Side-chain substitutions in a nanobody against a helix-turn-helix domain protein

A binder at this site must cover nonpolar side chains on a largely helical surface while satisfying the charged and polar groups beside them, which are costly to strip of water. The target is a helix-turn-helix domain protein from Posidoniimonas corsicana, and the binder is a 121-residue nanobody. Structures and outcomes alike come from computation, not from measurement.

Target sequence: MQQTTRVLDSCRLPVIHIDTLAEHLRVERRWIINHWLKYDGPAGPCPHWRDGQNTFFHVGDLDEWTHRRCLPENR

Starting nanobody: QVQLVESGGGSVQAGGSLRLSCAASGVTEPILEMGWFRQAPGKQREFVAAIGWLLGTRYYADSVKGRFTITRDNAKNTMYLQMDSLKPEDTAVYYCNAHILSLPRGMPAYWGQGTQVTVSS

Modelled complex:
Amino acid sequence: MQQTTRVLDSCRLPVIHIDTLAEHLRVERRWIINHWLKYDGPAGPCPHWRDGQNTFFHVGDLDEWTHRRCLPENR
Amino acid sequence: QVQLVESGGGSVQAGGSLRLSCAASGVTEPILEMGWFRQAPGKQREFVAAIGWLLGTRYYADSVKGRFTITRDNAKNTMYLQMDSLKPEDTAVYYCNAHILSLPRGMPAYWGQGTQVTVSS
Repeated sequence: MQQTTRVLDSCRLPVIHIDTLAEHLRVERRWIINHWLKYDGPAGPCPHWRDGQNTFFHVGDLDEWTHRRCLPENR
Repeated sequence: QVQLVESGGGSVQAGGSLRLSCAASGVTEPILEMGWFRQAPGKQREFVAAIGWLLGTRYYADSVKGRFTITRDNAKNTMYLQMDSLKPEDTAVYYCNAHILSLPRGMPAYWGQGTQVTVSS
């Protein structure tokens, strides 16, 4: 009897690929790289990670990062 | 032209409830956050609540946590603030705002005209 353990509960935060984010923002991938991943304001660069040529984000981190940019001290 | 219209303000007695609405129109770019601020006479405008655009992450000022609930209907570009257990110190003009992506690199805020909330003892 073989049983495959599924890691279904490890995804507590949704993950989004940079191309999907680009579609949501209606921008090119390079725009995200240049303006969000290389953001030089007080909130710092947008949190992400890479796996090879792919760039990913936790969706909750995107909400939190954009929220930090909305605070008066981080304009 | 982006326009934000608040509604639902009014007068209630302490312990009462009100529900504010904020409808955004004329929006052509993604709205990255919507929020509520308030300003009481003689005071600076202060943050009340905000809701994010991807997960709908909710943020509250400490003074309203557990009493106020922010929600958002993305299909209608409308946000709501349910205000329960109201106190006289919640009396203020409430303003909604929206931060909308503006290329090449901005997220300017747009503001409504405000709605009065008055809580009597």

Numbering is sequential along each chain and follows no antibody convention. In the starting model, the binder's CDR2 loop hydrogen bonds to target Asp63. CDR1 reaches target Leu25, Trp36 and His67, and CDR3 lies against target Trp31, Thr66, Arg69 and Cys70. Each step alters the running best, initially this design, and every substitution is in the binder.

Swap in p.Glu33Gln/p.His99Leu and the nanobody is predicted to be a far weaker binder. Beforehand, binder Glu33 hydrogen bonds to target His67, and both it and binder His99 touch target Cys70. The variant cannot be placed reliably, so its contacts are unknown, and the loss of the charge cannot be separated from that of the imidazole.

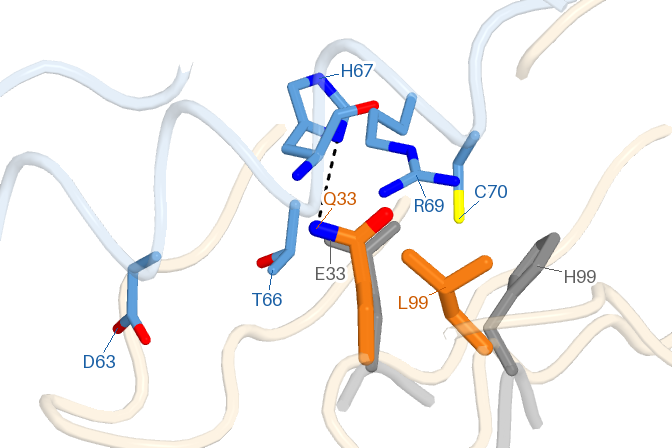
The p.Glu33Gln/p.His99Leu substitutions near target His67 and Cys70, with old side chains in gray, new ones in orange and target residues in blue. Here and below, any dashes link polar atoms that lie close in one sampled model; the text counts only contacts that most of the models share.

Predicted affinity for p.Leu55Ala is improved, and this variant becomes the running best. Binder Leu55 rests against target Pro14, Val59 and Gly60. Alanine touches target Val59 and Asp63 and keeps the backbone hydrogen bond to the latter. A methyl group may let the loop settle more easily around that carboxylate.

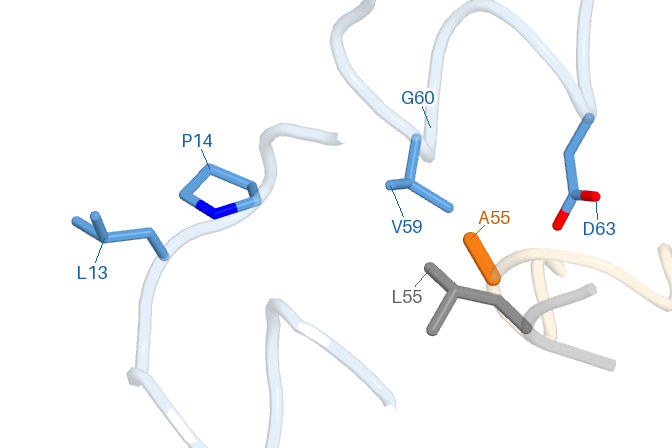
The p.Leu55Ala site with target Pro14, Val59, Gly60 and Asp63.

The variant p.Leu32Asp/p.Ala55Glu gives a large predicted loss of affinity. In the running best, binder Leu32 meets target Trp36 and binder Ala55 adjoins target Asp63. No dependable complex emerges for the variant. Carboxylates beside an indole and beside another acid could both be unfavorable, but neither is tested alone.

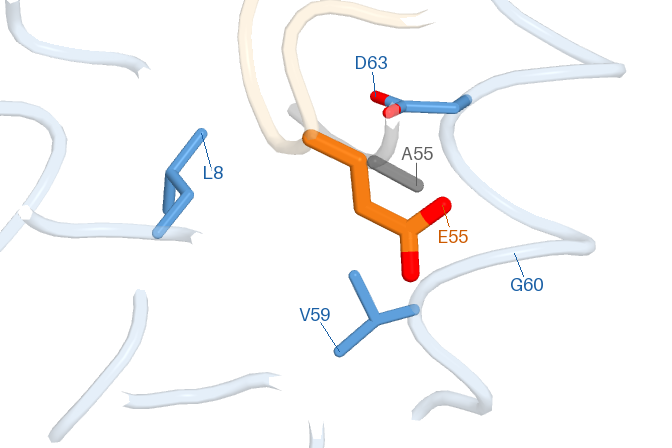
The p.Ala55Glu site with target Val59, Gly60 and Asp63.

It is p.Leu103Phe that is assessed next, and its modelled binding is on par with that of the running best. Binder Leu103 contacts target Trp31, while phenylalanine also reaches target Val27, and binder Phe47 picks up target His67. The position appears to accept either hydrophobe, but the added contact brings no clear benefit and leucine stays.

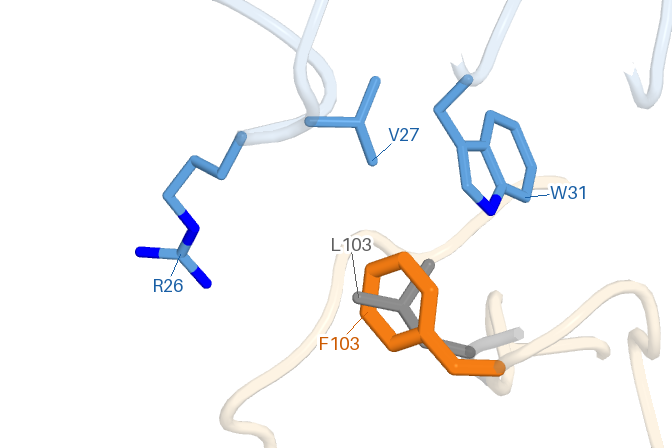
The p.Leu103Phe substitution beside target Val27 and Trp31.

Introduce p.Leu54Arg and the expected result is a much weaker binder. Binder Leu54 sits against target Leu62, with its backbone bonded to target Asp63. The arginine variant has no trustworthy placement, plausibly because a long, charged side chain is hard to accommodate on this nonpolar patch.

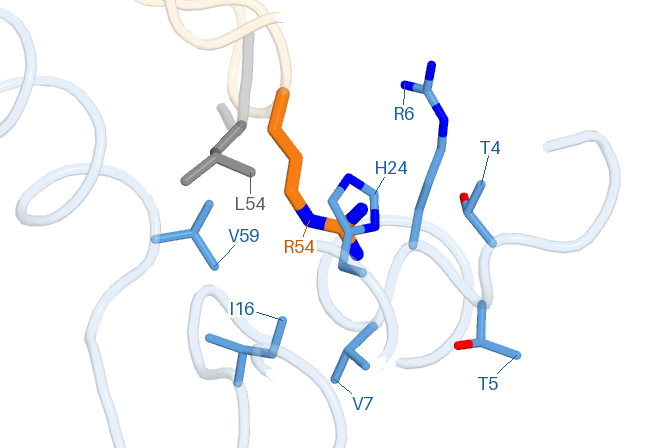
The p.Leu54Arg variant laid onto the earlier pose, with target Ile16, His24 and Val59.

Computed affinity for p.Thr28Gly/p.His99Asp is severely compromised. Binder position 28 keeps its backbone hydrogen bond to target Arg26, and position 99 still touches target Cys70. However, the nanobody shifts, and despite new contacts elsewhere its Leu103 and Pro104 part from target Trp31 and its Glu33 from target Cys70. Either glycine's flexibility or the new charge could be responsible.

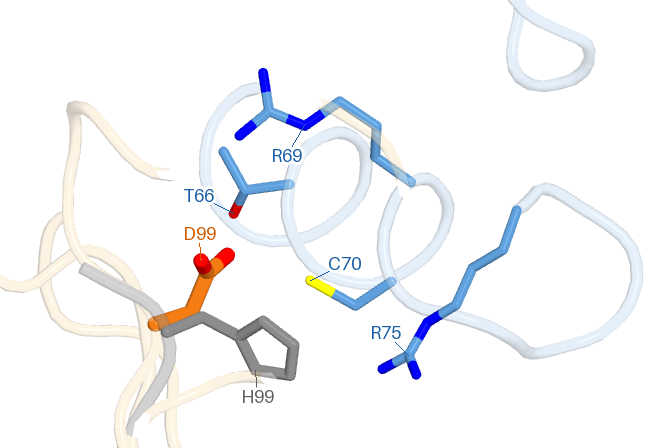
The p.His99Asp site with target Thr66, Arg69 and Cys70.

With p.Gly52Thr/p.Tyr59Val, predicted affinity falls steeply. Binder Gly52 only grazes target Asp63, whereas threonine hydrogen bonds to it, and valine retains the tyrosine's contact with target His67. The binder moves, however, and its Leu54 loses the backbone bond to target Asp63, its Ala55 leaves target Val59 and its Leu32 leaves target Trp36. The new hydrogen bond may come at the expense of a better arrangement, although neither substitution is isolated.

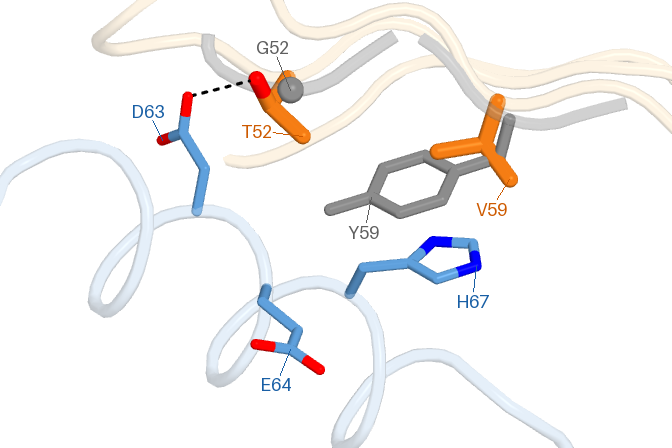
The p.Gly52Thr/p.Tyr59Val substitutions with target Asp63, Glu64 and His67.

For p.Glu33Ser, modelled binding is weaker than that of the running best. Binder Glu33 hydrogen bonds to target His67 and lies against both that residue and target Cys70. Serine retains only a glancing contact with the cysteine, so it is probably too short to reach the imidazole.

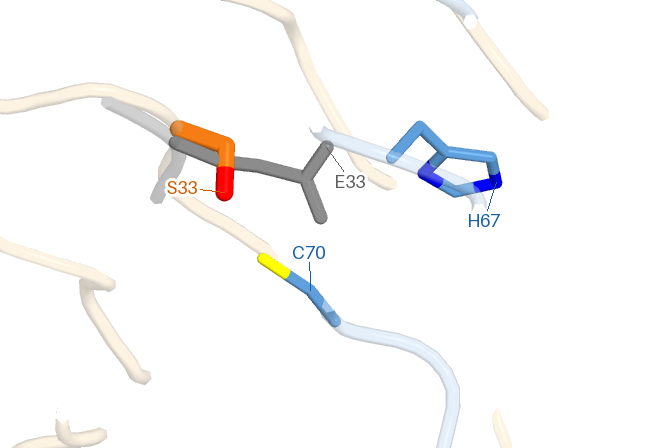
The p.Glu33Ser site with target His67 and Cys70.

Swap in p.Leu54Thr/p.Ala55Gln and the binder ends up far weaker in the prediction. The original pair contacts target Val59 and Leu62 and offers its backbone to target Asp63. How the variant would sit is uncertain. Threonine supplies less nonpolar surface and glutamine needs more room, and either might unsettle the loop.

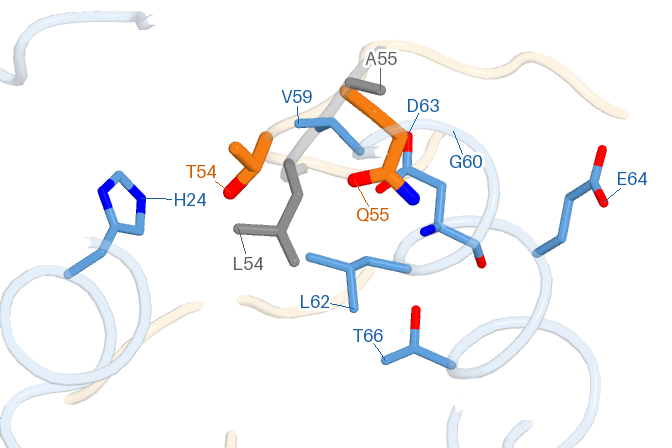
The p.Leu54Thr/p.Ala55Gln variant superposed on the earlier pose, with target Val59, Leu62 and Asp63.

Expected affinity for p.Ala55Leu/p.Pro108Asp is heavily compromised. The restored leucine touches target Cys11 and Val59, while binder position 108 has no lasting target contact in either form. The nanobody repositions, gaining some contacts but losing those of its Leu32, Arg105 and Met107 with target Trp36, His35 and Thr66, respectively. Leucine at 55 is already disfavored relative to alanine, and replacing the proline may add to the cost by loosening CDR3.

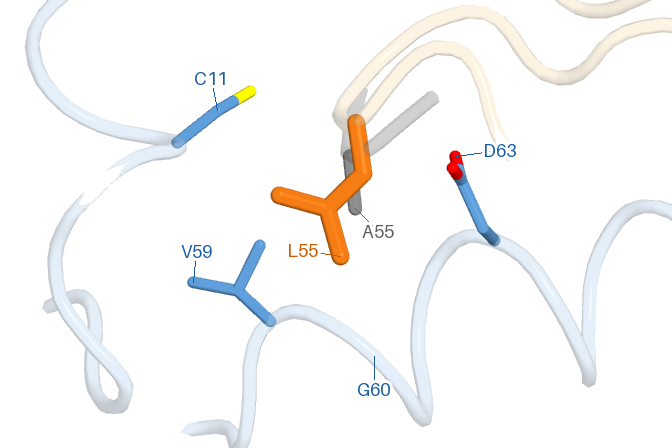
The p.Ala55Leu site with target Cys11, Val59 and Asp63.

The variant p.Gly52Asp brings a large loss in computed affinity. Binder Gly52 lies just within reach of target Asp63, and the variant yields no reliable binding geometry. Repulsion between the carboxylates is a likely cause. Crowding is another, and would also fit the earlier variant containing threonine here.

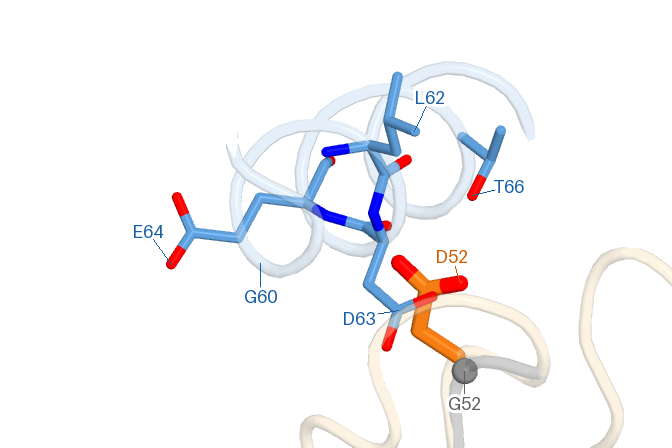
The p.Gly52Asp variant laid onto the earlier pose, with target Leu62, Asp63 and Glu64.

When p.Leu54His/p.Ala55Lys is assessed, its predicted binding is far weaker than that of the running best. Polar side chains replace those that meet target Leu62 and Val59, and no credible new contacts can be assigned. The nearby acid, target Asp63, is apparently not enough to make a lysine worthwhile, at least alongside this histidine.

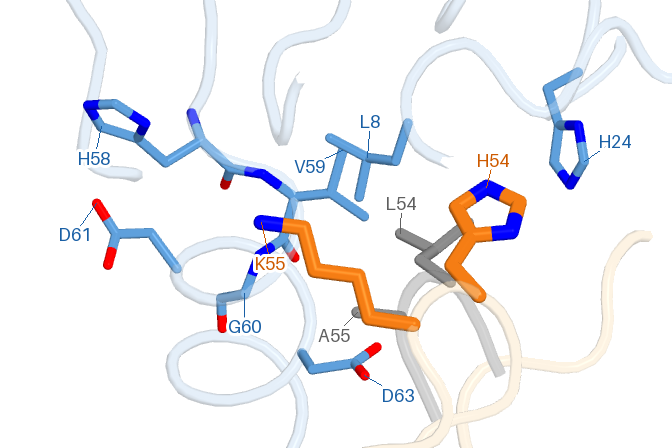
The p.Leu54His/p.Ala55Lys variant overlaid on the earlier pose, with target Val59, Asp61 and Asp63.

Put in p.Leu101Met/p.Pro104Asp and the nanobody is expected to bind much like the running best, which is retained. Methionine covers target Leu25 and Trp31 as leucine does. The pose changes, binder position 104 gives up its backbone hydrogen bond to target Trp31, and binder Arg105 leaves target His35. Those contacts seem dispensable, unless the methionine offsets their loss.

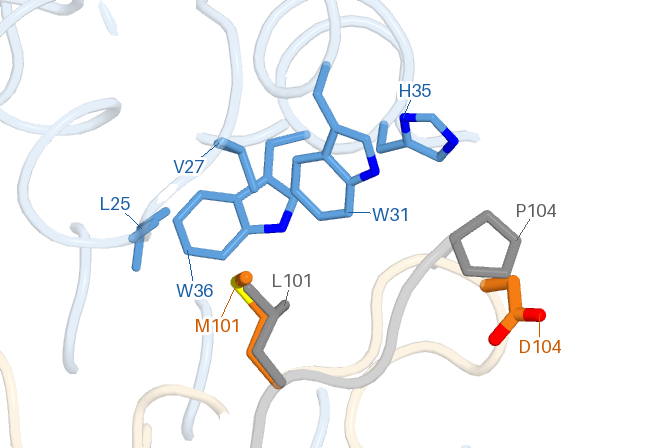
The p.Leu101Met/p.Pro104Asp substitutions with target Leu25, Trp31 and His35.

Predicted affinity for p.Trp53Leu/p.Leu54Phe is improved, and both substitutions are carried forward. Binder Trp53 contacts target Leu21, Leu25 and Trp36 in the starting model, but in the Ala55 design it merely brushes target Asp63, while the Leu54 side chain meets only target Leu62. After a shift in pose, binder Phe54 spans target Leu21, Leu25, Trp36, Val59 and Leu62, and both new residues bond to target Asp63 through the backbone. The phenyl ring appears to fill a hydrophobic pocket, perhaps with room made by its smaller neighbor, but the gain belongs to the pair.

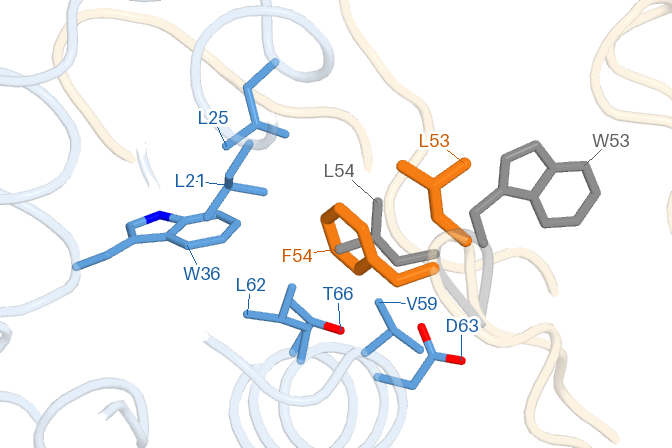
The p.Trp53Leu/p.Leu54Phe substitutions among target Leu21, Leu25, Trp36, Val59 and Leu62.

The substitution p.Ala50Tyr leads to a predicted loss of affinity against this new running best. Binder Ala50 scarcely reaches target His67, whereas tyrosine rests on it. Elsewhere, binder Met107 exchanges target Thr66 for Trp36, and the backbone of binder Arg105 bonds to target Arg69. These contacts do not readily explain the decline.

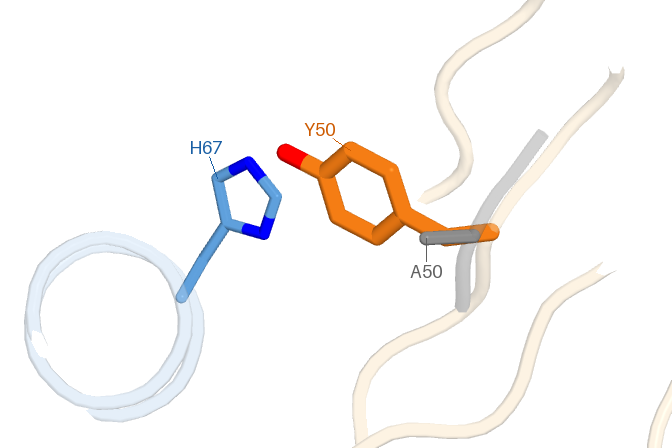
The p.Ala50Tyr site beside target His67.

In the case of p.Glu33Tyr, computed binding is weaker than that of the running best. Tyrosine preserves the hydrogen bond to target His67 and the contact with target Cys70, and new contacts form elsewhere, including binder Phe37 with target Pro72. The contacts alone do not account for the loss. Taken with the serine result, it suggests that glutamate's charge or shape matters beyond hydrogen bonding.

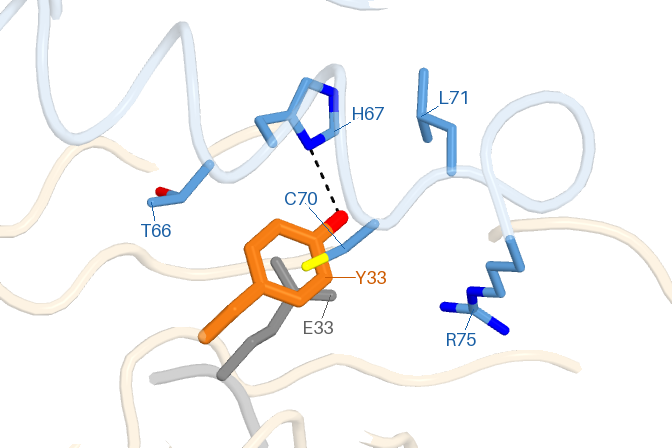
The p.Glu33Tyr site with target Thr66, His67 and Cys70.

Swap in p.Arg58Thr/p.Met107Leu and predicted binding stays about the same, so neither substitution is kept. Binder position 58 makes no persistent contact before or after. Leucine at 107 holds the methionine's contact with target Arg69 but loses target Thr66, which binder Leu32 now touches, possibly in compensation.

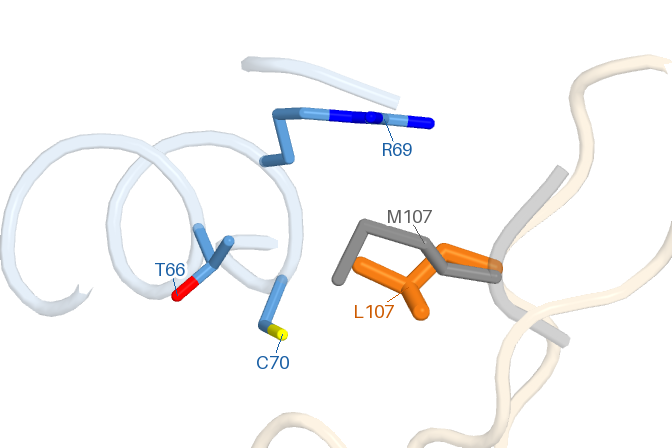
The p.Met107Leu site with target Thr66, Arg69 and Cys70.

The best design overall carries p.Trp53Leu/p.Leu54Phe/p.Leu55Ala. It is predicted to bind far better than the starting nanobody, and its interface is modelled with confidence.

Final nanobody: QVQLVESGGGSVQAGGSLRLSCAASGVTEPILEMGWFRQAPGKQREFVAAIGLFAGTRYYADSVKGRFTITRDNAKNTMYLQMDSLKPEDTAVYYCNAHILSLPRGMPAYWGQGTQVTVSS

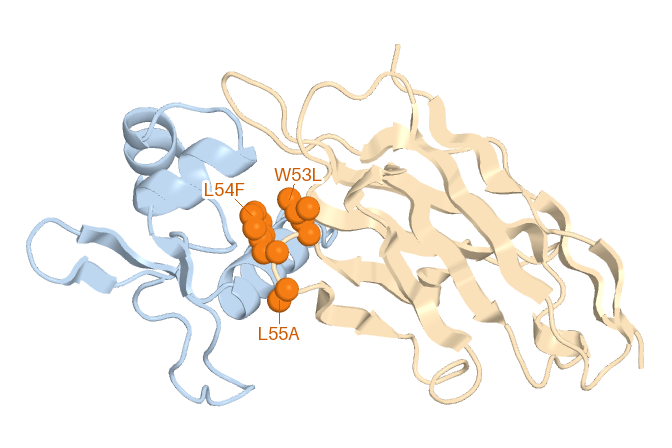
The whole final complex, with the target in pale blue, the binder in pale orange and the side chains of p.Trp53Leu/p.Leu54Phe/p.Leu55Ala as orange spheres.

The predictions favor a binder whose CDR2 backbone, from positions 53 to 57, hydrogen bonds to target Asp63, assisted by the side chain of binder Thr57. Within this loop they favor glycine at 52, a small alanine at 55, and leucine at 53 paired with phenylalanine at 54, whose ring lies among target Leu21, Leu25, Trp36, Val59 and Leu62. Glutamate is the preferred residue of those tried at binder position 33, facing target His67. Binder Leu32 against target Trp36 and binder His99 against target Cys70 appear worth keeping, although each is changed only as part of a pair. Binder positions 101, 103 and 107 accept the alternative hydrophobic side chains tried, without clear gain.

The predictions disfavor aspartate at binder position 52, arginine at 54, tyrosine at 50, and every tested combination that puts a polar or charged side chain at 52, 54 or 55. Added contacts alone are a poor guide to predicted affinity here. The favored design covers the target's nonpolar pocket while keeping its backbone bonded to target Asp63.